Engineer: On this face of the bacterial Stage V sporulation protein S, helices present alanines and glycines beside larger hydrophobic residues, with charged and polar groups among them. A nanobody has to cover the nonpolar surface without leaving those polar groups buried and unpaired.

The target sequence is: MEILKVSSKSNPNKVAGAIAGVISKNEQVELQAIGAGAVNQAVKAVAIASRFLREQGTKVYMVPGFVEIQIGEEMRTGITIKIVSEKDEIK

The starting nanobody is: QVQLVESGGGLVQAGGSLRLSCAASGRTFSIVVMAWFRRAPGKEREFVAAIFVADDGTYYTDSVKGRFTISRDHAKNTVSLQMNSLRPEDTAVYYCAALVVDSDTFRIDLSWGQGTRVTVSA

In silico complex, binder last:
Amino acid sequence: MEILKVSSKSNPNKVAGAIAGVISKNEQVELQAIGAGAVNQAVKAVAIASRFLREQGTKVYMVPGFVEIQIGEEMRTGITIKIVSEKDEIK
Amino acid sequence: QVQLVESGGGLVQAGGSLRLSCAASGRTFSIVVMAWFRRAPGKEREFVAAIFVADDGTYYTDSVKGRFTISRDHAKNTVSLQMNSLRPEDTAVYYCAALVVDSDTFRIDLSWGQGTRVTVSA
């Protein structure tokens, strides 16, 4: 399981590359984001990765959740986005 | 709109090398991914290699890893596939693809080239 921490300053195109790389190796990935801006970047990244992976016959789904994330010495509640993949025979 | 033109296909003997090129034109500033796919005779299209524009991160299907190298030229909006140690099973039509994302409208578009044939003889 790869954990990708996403911020409001993250480049969705780069995060999408990381998602696609993990999923292409048949591994699991989870994104973690705190705040609305970070969640927006995370979802954009999933959309980009999803479109690319579809051409490889792979469907992806997002499963949202909550997580406690340690930032320095404090714990903050964030959003998780677990990426679930399955092989698609659309081709 | 993005248009893709492949070149560099041909006939090569096993163990040889070939370099494919794909030139992108049109609204190229919105390209997120450039990739190569291939379709062997009687088989489904399969992913070969991709490069993500933001960080030049590269990805390869297992059967070509270590033999093929994808790279791109930012100034010319060209992606290349250097194919070394070619095998007869690499025989296929190779397609260039570009994933375009318009950040203002969130439209996602995928463009394909017409393909270039690679034949690897034993």

Analyst: Every structure and binding effect here is inferred by computation, not measured. Numbering is sequential along each chain rather than by antibody convention. At the start, binder V33, F47, A50, F52 and L99 gather around the target's own F52. CDR3 also reaches target A47, I48 and R51, and framework R45 forms a salt bridge with target E55.

Engineer: Does the binder change F52W strengthen or weaken the complex?

Analyst: It is predicted to strengthen it, and becomes the baseline, the design that subsequent changes are made on. In CDR2, the phenylalanine touches target G17, A20 and F52. Tryptophan keeps these and adds target A16 and I48. Small residues leave a helix surface open, and the broader ring probably covers it more fully.

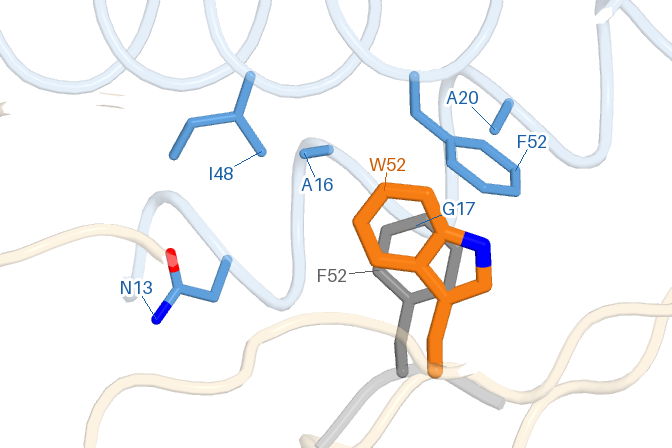
Binder F52W is shown near target A16, G17, A20, I48 and F52, with the old side chain gray, the new one orange and target residues blue. The close-ups each come from a single predicted structure, whose polar contacts are dashed; some don't hold up in repeat predictions, and the text doesn't count them.

Engineer: Does V32M undermine what the baseline already does well?

Analyst: Yes, predicted binding suffers badly, so V32 stays. This CDR1 valine rests against target N13. Methionine keeps that contact and adds a backbone hydrogen bond to N13, which binder W52 now touches too. These gains do not explain the loss.

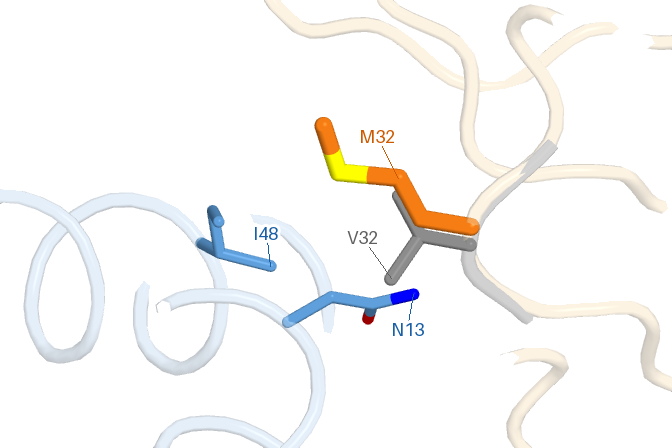
Binder V32M is shown with target N13 and I48.

Engineer: Is W52D favourable or unfavourable for binding?

Analyst: Strongly unfavourable in the prediction, and W52 is kept. Tryptophan spans target A16, G17, A20, I48 and F52, whereas the aspartate variant cannot be placed reliably. A short, charged side chain would probably cover little of this nonpolar patch and be costly to strip of water.

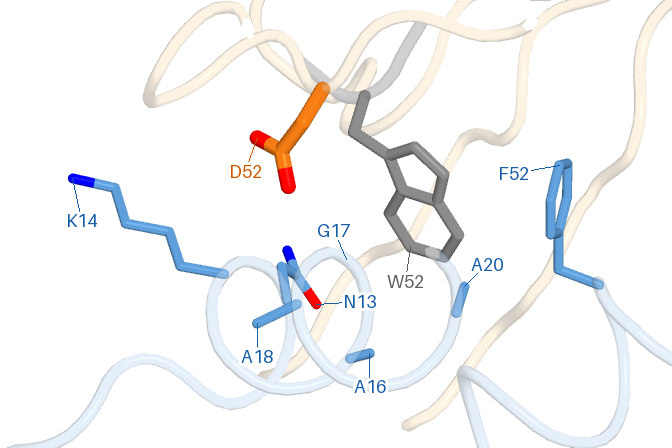
Binder W52D is shown with target A16, G17, A20 and F52.

Engineer: What happens to affinity when F106V is introduced?

Analyst: Predicted affinity holds steady, and the baseline keeps F106. This CDR3 phenylalanine leans on target K44, while valine makes no lasting contact with the target. That suggests the phenylalanine's contact contributes little.

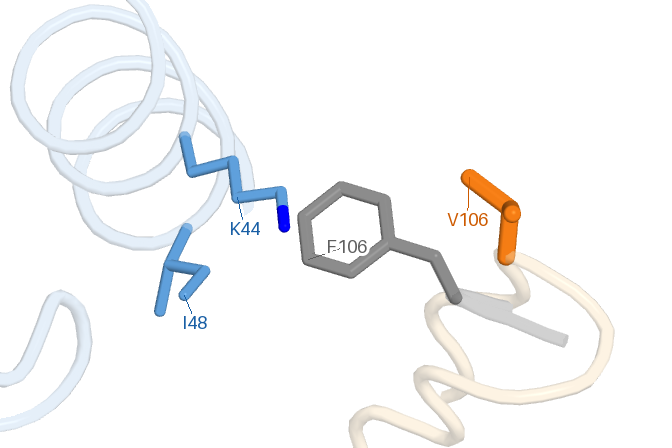
Binder F106V is shown with target K44 and I48.

Engineer: After V32H, how well does the nanobody bind?

Analyst: It is expected to bind much less well, so the change is dropped. Histidine touches target N13 as valine does, and adds a backbone hydrogen bond to it. As with methionine, an extra hydrogen bond does not ensure a better design, and the contacts leave the cause unclear.

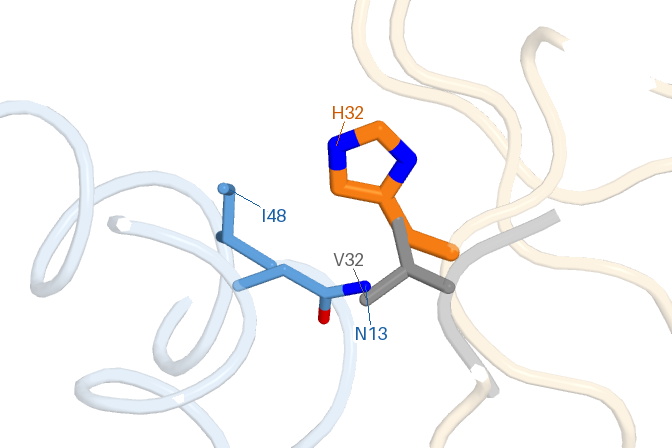
Binder V32H is shown with target N13 and I48.

Engineer: Does Y59E strengthen or weaken the complex?

Analyst: It strengthens the modelled complex, and E59 joins W52 in the baseline. The CDR2 tyrosine hydrogen bonds to the backbone of target G17 and lies against G21. Glutamate instead touches target A20 and hydrogen bonds to the G21 backbone and to S24. A flexible polar side chain may suit this end of the patch, where the serine offers a partner.

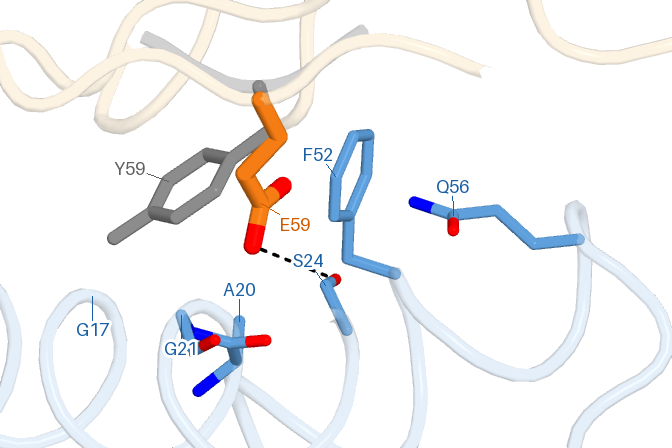
Binder Y59E is shown with target G17, A20, G21 and S24.

Engineer: Does A54E undermine what this baseline does well?

Analyst: Yes, severely by prediction, so A54 remains. This CDR2 alanine sits against target K14, and with glutamate no dependable binding arrangement emerges. An acid beside a lysine may look attractive, but a salt bridge needs suitable geometry, and there may be room only for something small.

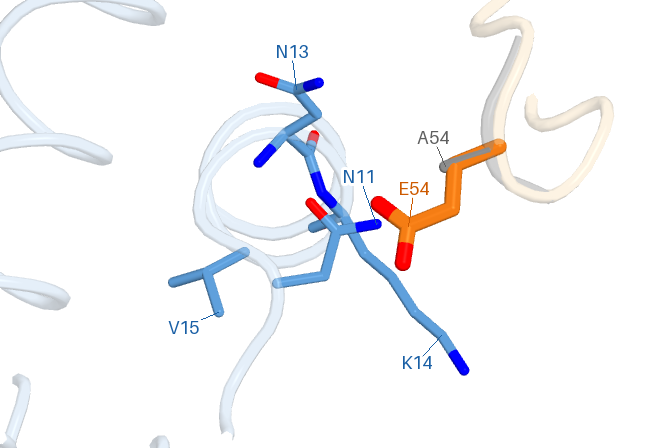
Binder A54E, laid onto the earlier design's pose, is shown with target N11, N13, K14 and V15.

Engineer: Would you call V32Y favourable or unfavourable?

Analyst: Very unfavourable for computed binding, and valine stays. Its contact with target N13 gives way to an uncertain placement of the nanobody. Methionine, histidine and tyrosine are all larger than valine, which suggests limited space here.

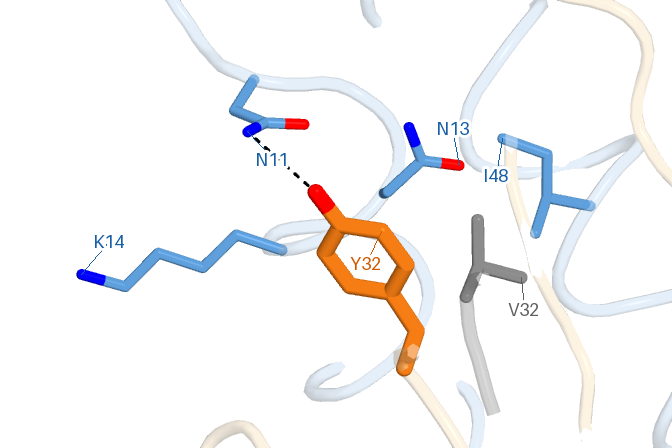
Binder V32Y is shown with target N11, N13, K14 and I48.

Engineer: What happens to affinity with W52H?

Analyst: Predicted affinity falls sharply, leaving the baseline unchanged. Tryptophan's contacts from target A16 across to F52 have no trustworthy counterpart in this variant. Histidine is aromatic but smaller and more polar, so a ring alone seems insufficient.

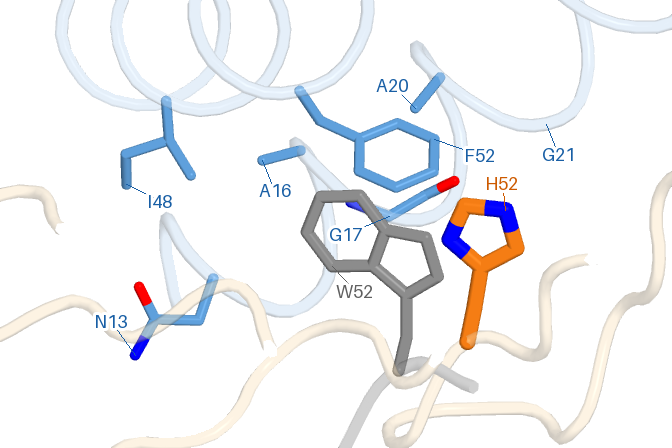
Binder W52H is shown with target A16, G17, A20, I48 and F52.

Engineer: After W52F, how well does it bind?

Analyst: Probably far less well, according to the prediction, so W52 stays. Phenylalanine gives no reliable pose in place of tryptophan's broad coverage, although it sits on this patch in the starting design. That design has Y59, so the larger ring may matter more once the binder carries E59.

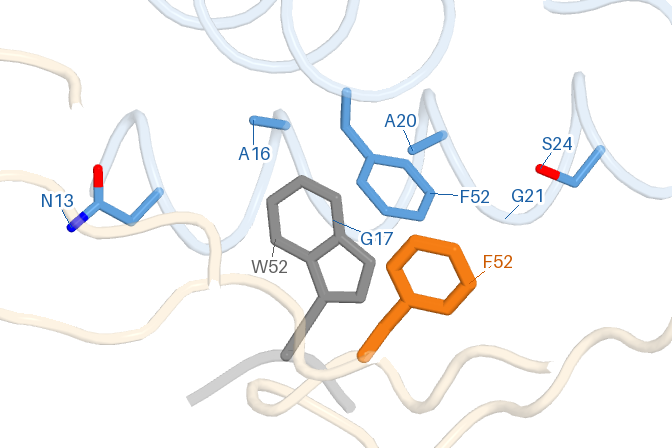
Binder W52F is shown with target A16, G17, A20 and F52.

Engineer: With E59 now present, does V32H strengthen or weaken the complex?

Analyst: It greatly weakens the predicted complex and is not kept. Histidine again retains valine's contact with target N13 and adds the backbone hydrogen bond. This time binder L99 loses target F52 and binder V101 loses target I48, hinting that bulk in CDR1 disturbs how CDR3 sits.

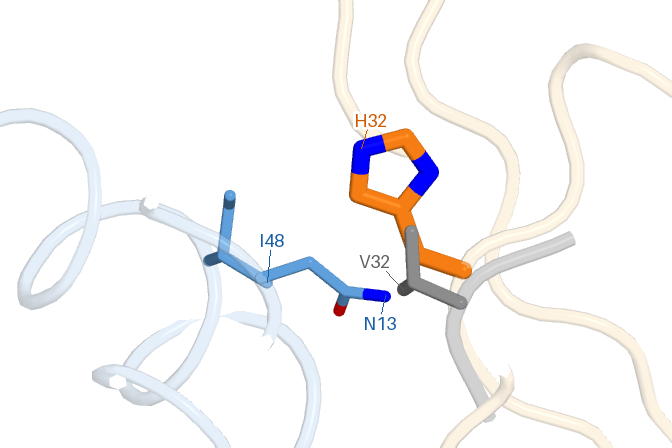
Binder V32H is shown beside target N13 and I48.

Engineer: Does W52S undermine the baseline?

Analyst: Yes, the expected loss in binding is large, and tryptophan is retained. The serine variant has no well-defined position on the target. Its small polar side chain presumably leaves bare the surface that tryptophan covers around target A16, G17 and A20.

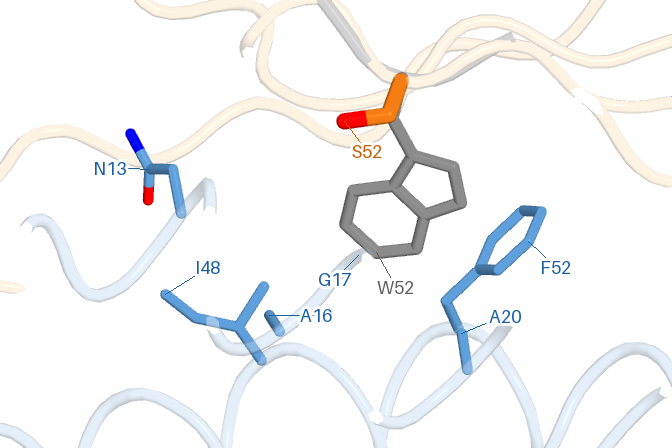
Binder W52S, laid onto the earlier design's pose, is shown with target A16, G17, A20, I48 and F52.

Engineer: Is V32P favourable or unfavourable?

Analyst: Neither; it looks neutral in the prediction, so V32 remains. Proline keeps the contact with target N13 and also reaches I48. Binder S30 gains a hydrogen bond to target N13, binder D109 gains a salt bridge with target R51, and binder L99 trades target F52 for I48. The rearrangement brings no clear benefit, but tolerance of proline fits a preference for compact residues.

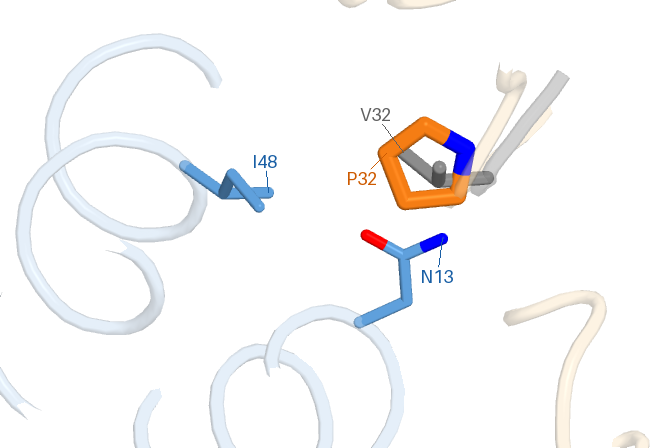
Binder V32P is shown with target N13 and I48.

Engineer: What happens to affinity when W52Q is introduced?

Analyst: Computed affinity falls steeply, and the baseline stands. Where tryptophan lies across the nonpolar patch, glutamine yields no convincing placement. It is uncharged and longer than aspartate, so avoiding charge is apparently not enough without a broad hydrophobic face.

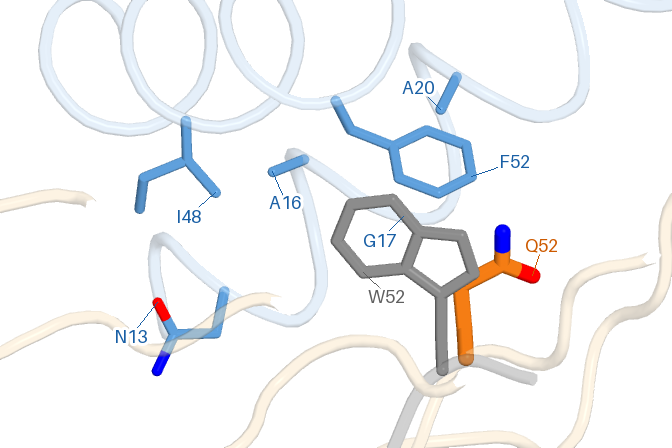
Binder W52Q is shown with target A16, G17, A20, I48 and F52.

Engineer: After L110V, how well does the nanobody bind?

Analyst: About as well as before, by prediction, and L110 is kept. This CDR3 leucine touches target E55, while valine touches both E55 and R51. Either can plausibly rest against the carbon portions of these charged side chains.

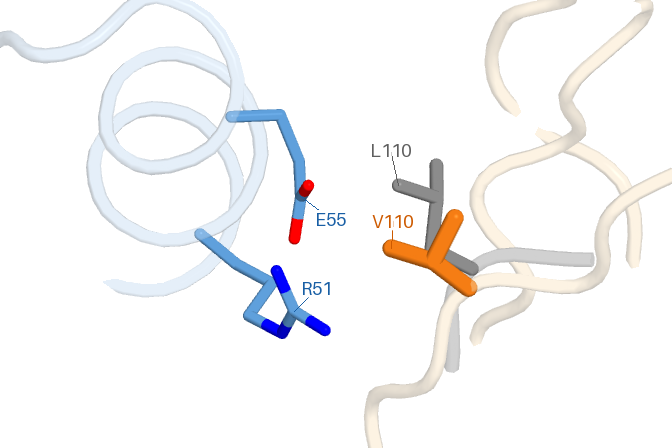
Binder L110V is shown with target R51 and E55.

Engineer: Does F106W strengthen or weaken the complex?

Analyst: It is predicted to strengthen it, and W106 enters the baseline. Going into this round, F106 no longer has a persistent target contact. Tryptophan reaches target P12 and K44, where the proline ring and lysine's carbon chain offer surfaces suited to an aromatic face. That gain appears to outweigh the loss of binder E59's hydrogen bond to target S24.

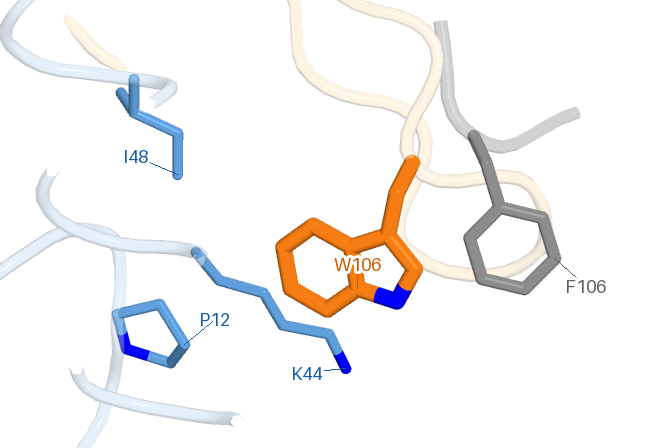
Binder F106W is shown with target P12, K44 and I48.

Engineer: Does W52E undermine what this baseline does well?

Analyst: Yes, modelled binding is far worse, so W52 stays. Here tryptophan contacts target A16, G17, A20 and F52, and the glutamate variant cannot be positioned with confidence. The side chain that helps at binder position 59 probably lacks both coverage and polar partners here.

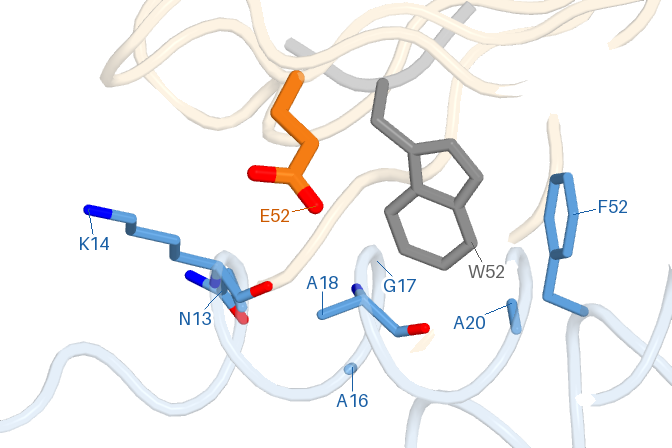
Binder W52E is shown with target A16, G17, A20 and F52.

Engineer: Is L99I favourable or unfavourable for binding?

Analyst: Neither; the predicted effect is neutral, and L99 remains. This CDR3 leucine touches target R51, and isoleucine adds target F52. Binder F47 also gains contact with that phenylalanine while binder A35 loses it, so the packing seems redistributed rather than improved.

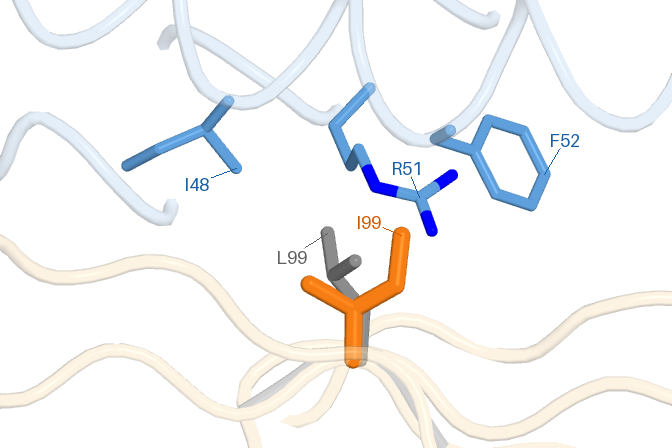
Binder L99I is shown with target I48, R51 and F52.

Engineer: What happens to affinity when L110V is introduced alongside W106?

Analyst: Expected affinity holds steady, so leucine stays. Both side chains contact target R51 and E55. With valine, binder E59 regains its hydrogen bond to target S24 without an evident benefit, which suggests that bond is not decisive.

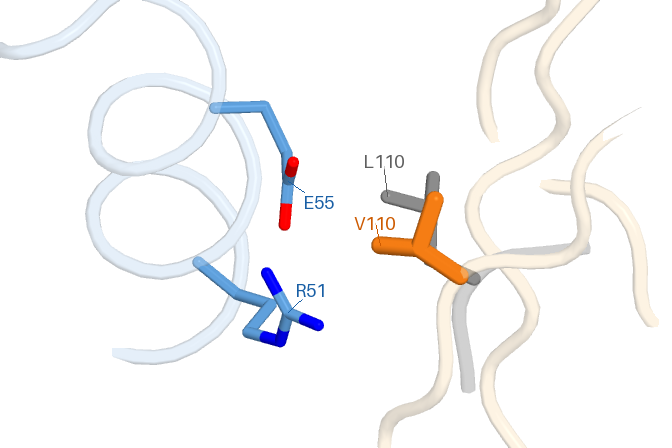
Binder L110V is shown beside target R51 and E55.

Engineer: Which design is best overall?

Analyst: The one carrying F52W, Y59E and F106W. It is predicted to bind far better than the start, and its interface is modelled with confidence.

Its sequence is: QVQLVESGGGLVQAGGSLRLSCAASGRTFSIVVMAWFRRAPGKEREFVAAIWVADDGTEYTDSVKGRFTISRDHAKNTVSLQMNSLRPEDTAVYYCAALVVDSDTWRIDLSWGQGTRVTVSA

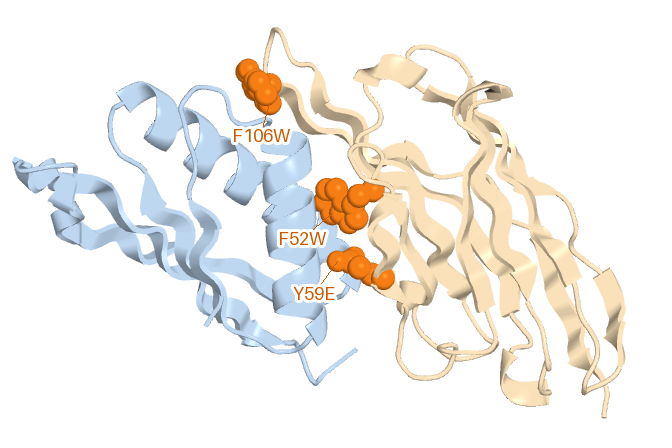
The whole final complex is shown with the target pale blue, the binder pale orange and the side chains changed by F52W, Y59E and F106W as orange spheres.

Engineer: What does this target want from a binder?

Analyst: The predictions favour tryptophan at binder position 52, covering target A16, G17, A20 and F52, and another at 106, reaching target P12 and K44. Alongside W52, they prefer glutamate to tyrosine at 59, next to target A20 and G21.

Binder V33, A35 and A50 against target F52, and V101 and I108 against target I48, supply further hydrophobic contact, though no round changes them. Near target R51 and E55 there is some latitude, with leucine or isoleucine serving at binder position 99 and leucine or valine at 110.

Beside target N13 and K14, the predictions favour compact residues: valine or proline at binder position 32 and alanine at 54. They argue against bulky side chains at 32, glutamate at 54, and smaller or more polar replacements for tryptophan at 52.